# Fitting a nanobody to an exposed strand of a tRNA methyltransferase

An exposed β-strand poses an awkward chemical problem. Its backbone can already hydrogen-bond with water, so a binder has to replace those bonds in good geometry while also suiting the side chains around them. Here those were a mixture of aromatic, aliphatic and charged groups on a putative tRNA (cytidine(34)-2'-O)-methyltransferase from Synechocystis sp.

Target sequence: MVKLVLVNPQIPPNTGNIARTCAATGTELHLVGPLGFELGDRYLKRAGLDYWPYVDLHYHNSCEEFITHWRGQGGNLLGFSVTGTVNFWDYTYQSTDWLMMGSETDGLPQMMRDLSTQLLCIPMPHSEVRSLNLASSAAIALFEAGRQLRSLG

Starting nanobody (VHH): QLQLVESGGGLVQAGGSLRLSCTASGFSYSAGWFRQGPGKEREFVASINWLLRSTYYADSVKGRFTISRDNAKNTLYLQMNSLKSEDTAVYYCATPPKNRVAGVRPESYDYWGKGTRVTVSS

All structures were computed models, and all binding outcomes were predicted from them rather than measured. Numbering is sequential along each chain and follows no antibody scheme.

In the starting model, the binder's CDR3 loop ran along the strand and its approach, with Asn99, Val101 and Val104 making backbone hydrogen bonds to target Tyr59, Leu57 and Pro53, respectively. Binder Arg100 formed a salt bridge with target Asp56, while CDR2 lay against target Leu39, Lys45 and Trp52. In each round, a script mutated the current lead, the best design so far, and the result was compared with that lead.

## CDR2 and the strand around target Tyr59

Round 1 introduced Ser54Ala/Ala102Gly, and computed binding went up. Binder residue 54 only grazed target Lys45 before and after, and residue 102 had no consistent partner in either form. Binder Asn99 gained contact with target His60, but the contacts did not really explain the improvement, and neither mutation could be credited alone. Both were carried forward.

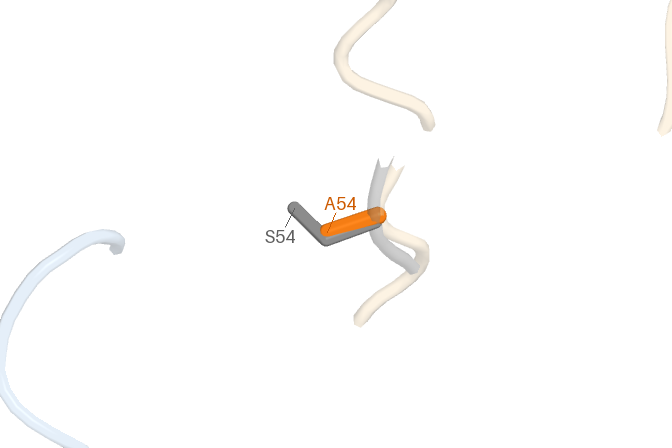
Ser54Ala, with the old side chain in gray and the new in orange; target residues, blue in these close-ups, were too distant to draw here. Throughout, dashed lines are the polar contacts of just the one model drawn; the text counts only contacts that most of the models share.

Asn99Tyr, in round 2, was predicted to be tolerated, with no real gain, and was not kept. The ring gave up asparagine's hydrogen bonds to target Glu65 and the Tyr59 backbone, and lay against target His58, His60 and His69. Main-chain pairing with Tyr59 survived, so the added surface may have offset the lost polar bonds.

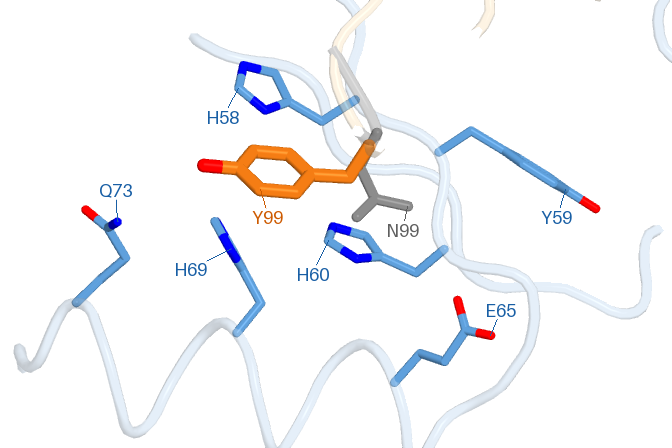
Asn99Tyr beside target His58, Tyr59, His60, Glu65 and His69.

In round 3, Arg53Gly left computed binding about level, and the current lead stood. Arginine had rested against target Gly40 and made a backbone hydrogen bond with Lys45, whereas glycine only brushed them. Binder Ala54 settled against target Lys45, and binder Asn99 against target Tyr59. The arginine side chain appeared dispensable.

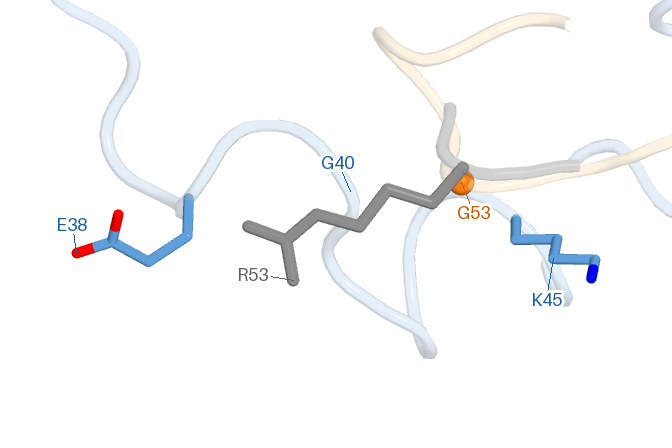
Arg53Gly with target Glu38, Gly40 and Lys45.

Round 4 tried Asn99Ile, which was predicted to be harmless but no better, so it was dropped. Like tyrosine, isoleucine met target His58, His60 and His69 and preserved the backbone pairing with Tyr59. That such different side chains performed alike suggested that the main chain did much of the work here.

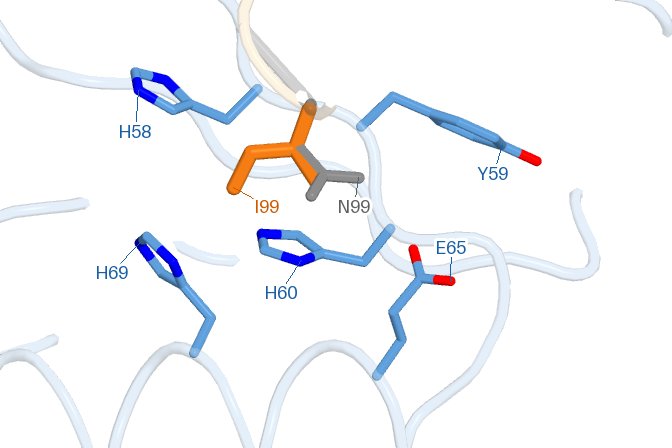
Asn99Ile among target His58, Tyr59, His60, Glu65 and His69.

With Asn99Tyr/Val101Ile in round 5, computed binding went down, and the pair was discarded. Tyr99 made the same contacts as before, and Ile101 retained valine's backbone bond and packing with target Leu57. Because Asn99Tyr alone had been neutral in the same lead, suspicion fell on Ile101 or the combination. An extra methylene may fit poorly between closely paired strands, although no lost contact showed this.

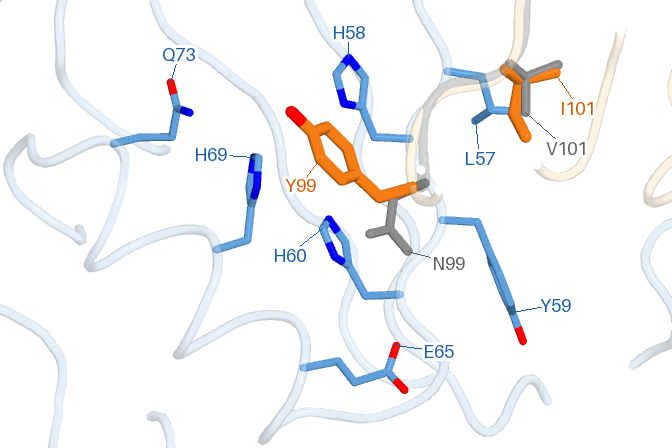
Asn99Tyr/Val101Ile along target Leu57, His58, Tyr59 and His60.

Asn99Glu was predicted to be damaging in round 6 and was rejected. Glutamate touched the same target histidines as tyrosine and isoleucine and kept the backbone bond to Tyr59. It lost the hydrogen bond to target Glu65, but so had those tolerated residues. Charge was the likelier cause, since a carboxylate near Glu65 would be repelled and is costly to remove from water.

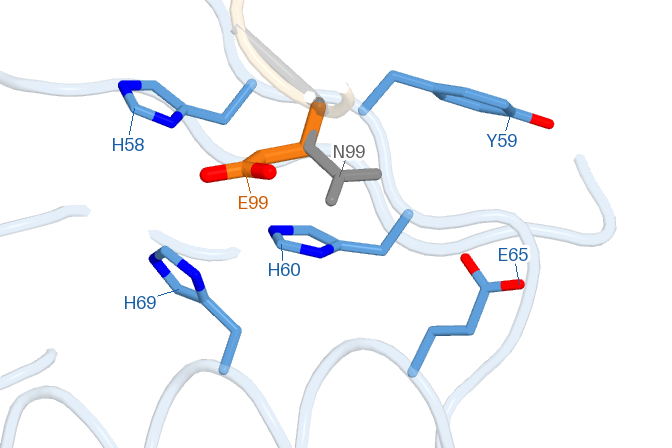
Asn99Glu with target His58, Tyr59, His60, Glu65 and His69.

Round 7 combined Leu51Phe/Asn99Gln, and computed binding hardly moved. Phenylalanine kept leucine's contacts with target Leu39 and Tyr59, reached Leu31, Leu35 and Leu57, and added a backbone bond to Gly40. Glutamine hydrogen-bonded to target His69 in place of Glu65. Broader coverage of the hydrophobic patch brought no net predicted benefit in this pairing, and neither mutation was retained.

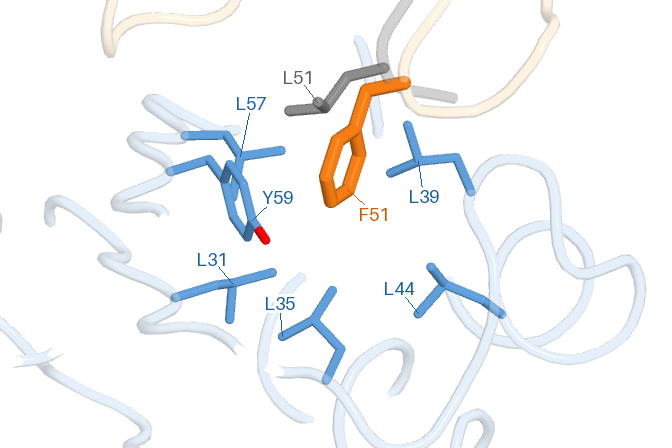
Leu51Phe among target Leu31, Leu35, Leu39, Leu44, Leu57 and Tyr59.

Arg53Lys, in round 8, was predicted to be tolerated without displacing the current lead. Lysine preserved the charge but only skimmed target Glu38 and Lys45, losing arginine's contact with Gly40 and its backbone bond with Lys45. As with glycine, those interactions seemed easy to spare.

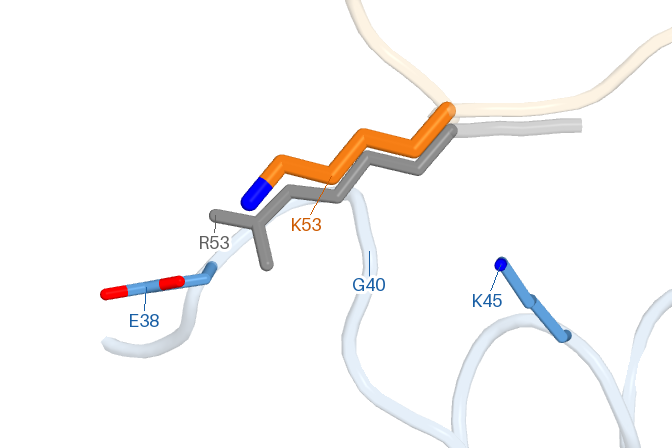
Arg53Lys near target Glu38, Gly40 and Lys45.

## The flanks of the binding loops

In round 9, Lys98Glu/Ser108Phe was predicted to be slightly advantageous and became the current lead. Serine had made no lasting contact, whereas Phe108 covered target Tyr54, Val55 and Asp56. Residue 98 had no regular partner in either form. Elsewhere, binder Arg53 gained a salt bridge to target Glu38, and binder Asn99 lost its bond to target Glu65. The new aromatic packing was a plausible source of the gain, but it was never tested apart from the charge reversal.

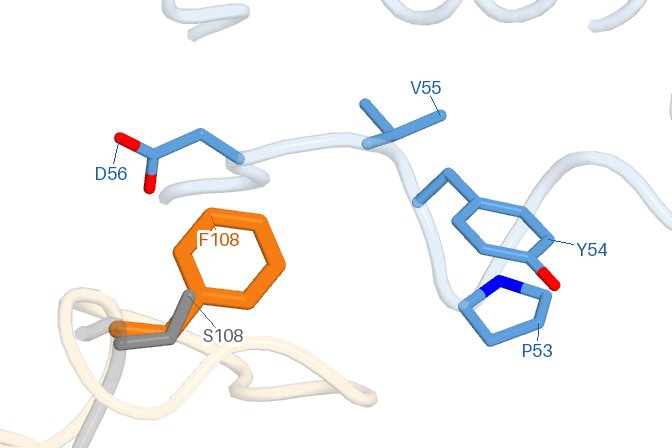
Ser108Phe beside target Pro53, Tyr54, Val55 and Asp56.

Trp50Leu lowered computed binding in round 10, so tryptophan stayed. Neither side chain consistently reached the target, yet the surrounding interface shifted. Despite some new hydrogen bonds, binder Tyr29 came away from target Tyr59, binder Asn99 lost a bond to that residue's backbone, and the salt bridge to target Glu38 disappeared. The large indole may have supported the binding loops from within the nanobody.

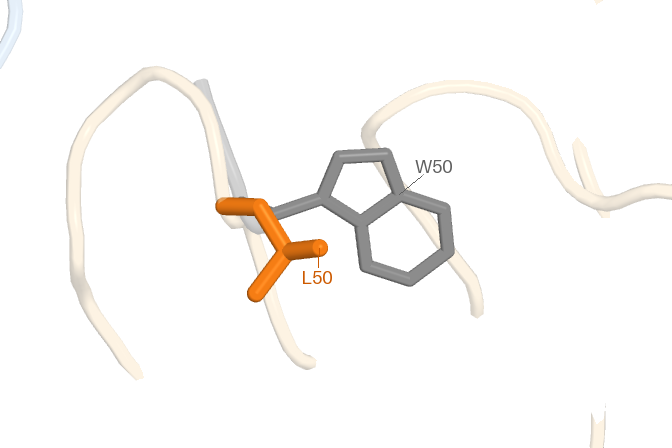
Trp50Leu, with no target residue near enough to draw.

Round 11 brought Pro97Glu, which was predicted to be helpful and was carried forward. Neither residue engaged the target, and the contacts offered no explanation. Replacing proline frees the backbone and restores an amide hydrogen, which might have helped CDR3 adopt its bound shape, though the added charge could also have mattered.

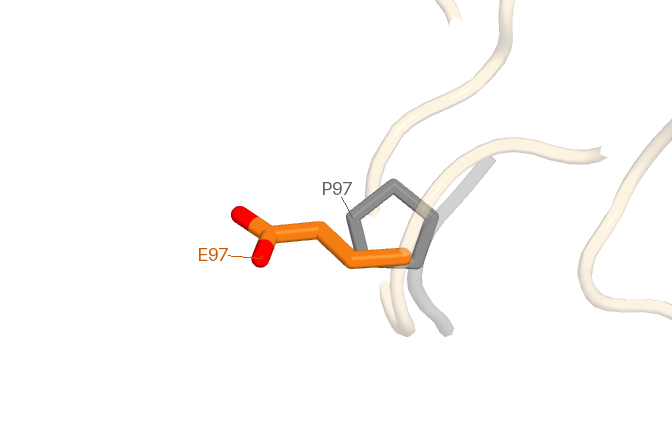
Pro97Glu, with no target residue within drawing range.

## CDR3 along target Pro53 to His60

Gly102Val, in round 12, was predicted to be severely damaging and was discarded. Glycine had lightly touched target Val55 and Leu57, and valine made similarly faint contact with Val55 and Asp56. Around it, however, the loop's contacts changed. Binder Gly103 gained a backbone bond to target Pro53, while binder Phe108 left target Tyr54 and Val55, and binder Val101 left target His58. A β-branched residue probably could not follow the backbone path available to glycine. That would fit round 1, without proving that Ala102Gly caused the earlier gain.

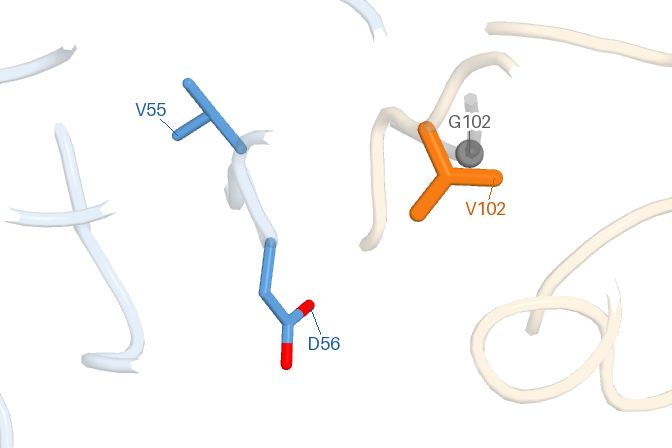
Gly102Val next to target Val55 and Asp56.

Computed binding fell sharply with Arg100Gln in round 13, and arginine was retained. Glutamine still lay against target His58 and even hydrogen-bonded to Asp56, but the salt bridge was gone. A neutral amide was apparently a poor substitute for a positive guanidinium facing that carboxylate. The contrast with binder Arg53 was instructive, as the same amino acid had been expendable there.

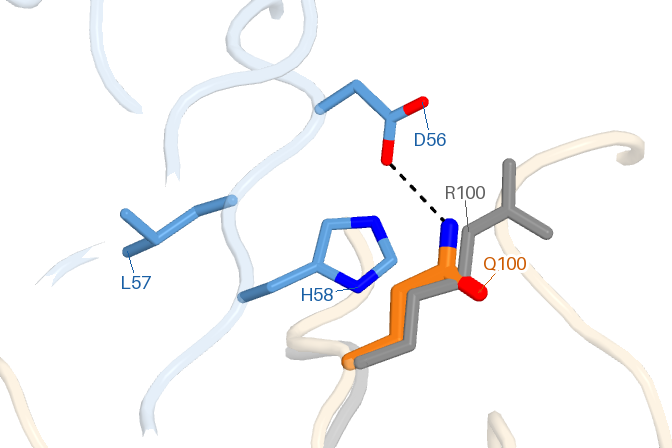
Arg100Gln facing target Asp56, Leu57 and His58.

Round 14 tested Val104Tyr, which was predicted to be harmful and was not adopted. Both residues made the backbone bond to target Pro53 and sat against Pro53 and Tyr54, so the larger ring found no new partner. Binder Val101 again lost contact with target His58. A compact side chain may simply have let the loop sit better against this helical stretch.

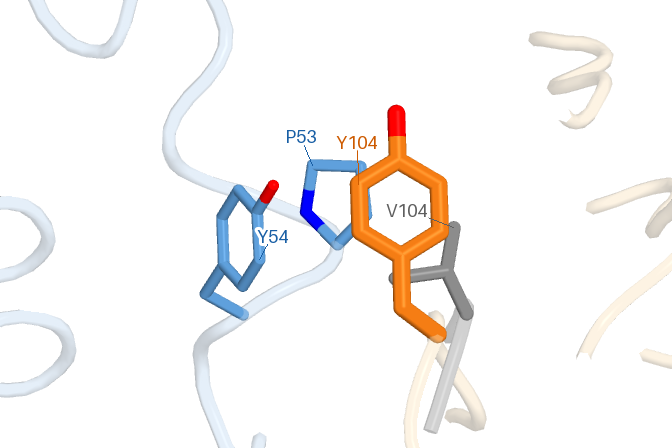
Val104Tyr against target Pro53 and Tyr54.

Asn99Ser/Arg105Phe was predicted to be harmless in round 15, leaving the current lead unchanged. Serine maintained the main-chain pairing with target Tyr59 and hydrogen-bonded to His58, while giving up contact with His60. Phenylalanine leaned on target Tyr54, which arginine had only grazed. Either both mutations were nearly neutral or their effects cancelled.

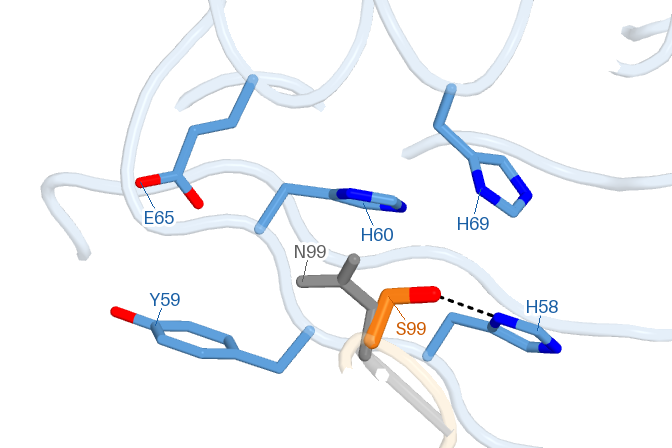
Asn99Ser with target His58, Tyr59, His60, Glu65 and His69.

In round 16, Asn99Glu was tried on the newer lead, and computed binding dropped steeply, so it was again rejected. Glutamate kept the main-chain pairing with target Tyr59 and the contact with His60, but lost asparagine's additional bond to the Tyr59 backbone. The binder now carried Glu97 and Glu98, and extending that acidic run near target Glu65 could explain why the penalty exceeded that of round 6.

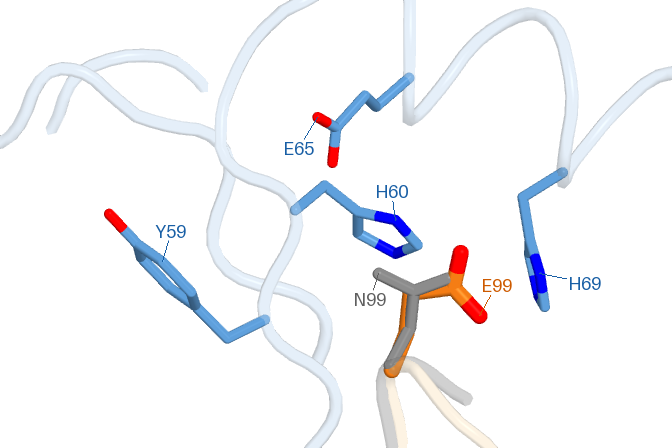
Asn99Glu beside target Tyr59, His60, Glu65 and His69.

Arg105Trp was predicted to be damaging in round 17 and was set aside. Tryptophan turned arginine's glancing touch into firmer contact with target Tyr54, while binder Val101 lost target His58. Phenylalanine had made the same Tyr54 contact in a tolerated pair, so indole's greater bulk was a possible cause, although Ser99 might have masked a cost in that earlier round.

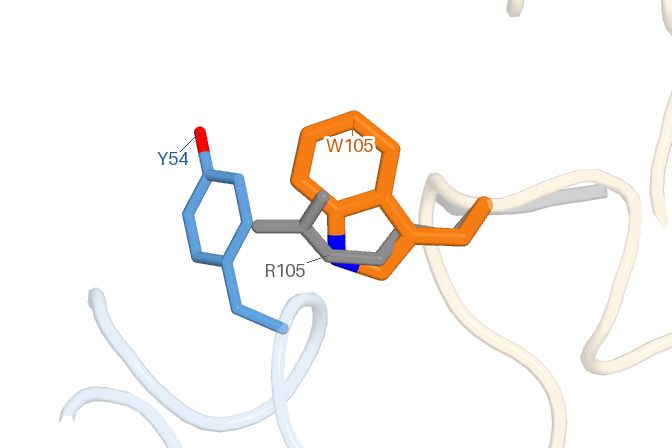
Arg105Trp next to target Tyr54.

## The CDR1 edge

Ser28Gly, in round 18, was predicted to be slightly helpful and was kept. Neither residue held a contact with the target, leaving the gain unexplained. Glycine may have eased the positioning of neighboring binder Tyr29 against target Tyr59.

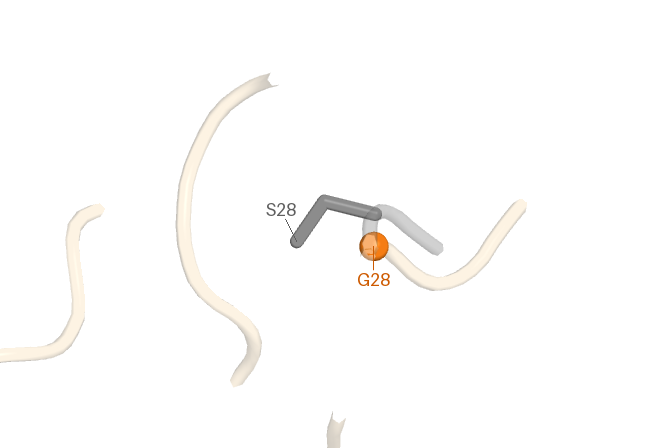
Ser28Gly, with no target residue close enough to show.

## The interface as a whole

The best design carried Ser28Gly/Ser54Ala/Pro97Glu/Lys98Glu/Ala102Gly/Ser108Phe. Its predicted binding was far better than that of the starting nanobody, and its interface was modeled with confidence.

Final sequence: QLQLVESGGGLVQAGGSLRLSCTASGFGYSAGWFRQGPGKEREFVASINWLLRATYYADSVKGRFTISRDNAKNTLYLQMNSLKSEDTAVYYCATPEENRVGGVRPEFYDYWGKGTRVTVSS

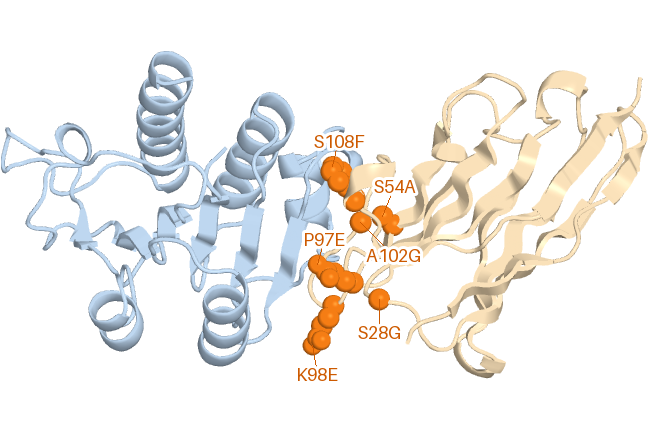
The final complex, with the target in pale blue, the binder in pale orange and side chains that differ from the start as orange spheres.

The predictions favored a CDR3 whose backbone paired with target Tyr59, Leu57 and Pro53 through binder positions 99, 101 and 104. Within it, they favored positively charged Arg100 opposite target Asp56, compact valines at 101 and 104, and glycine at 102. Position 99 accepted varied neutral side chains. Around this core, binder Tyr29, Leu51 and Leu52 covered the hydrophobic patch of target Leu39, Leu57 and Tyr59, and binder Phe108 lay over target Tyr54 and Val55, while binder position 53 was permissive. Away from direct contact, the models preferred Trp50, Glu97 and, slightly, Gly28 in the binder.

The changes to avoid, by these predictions, were glutamate at binder position 99, loss of the charge at 100, extra bulk at 102, 104 and probably 101, tryptophan at 105, and leucine at 50. Binder Glu98 deserved caution too, since it arrived only alongside Phe108 and ended up near the like charge of target Glu65. Overall, the predictions favored preserving the backbone pairing and the salt bridge beside it, with aromatic bulk placed on the flank.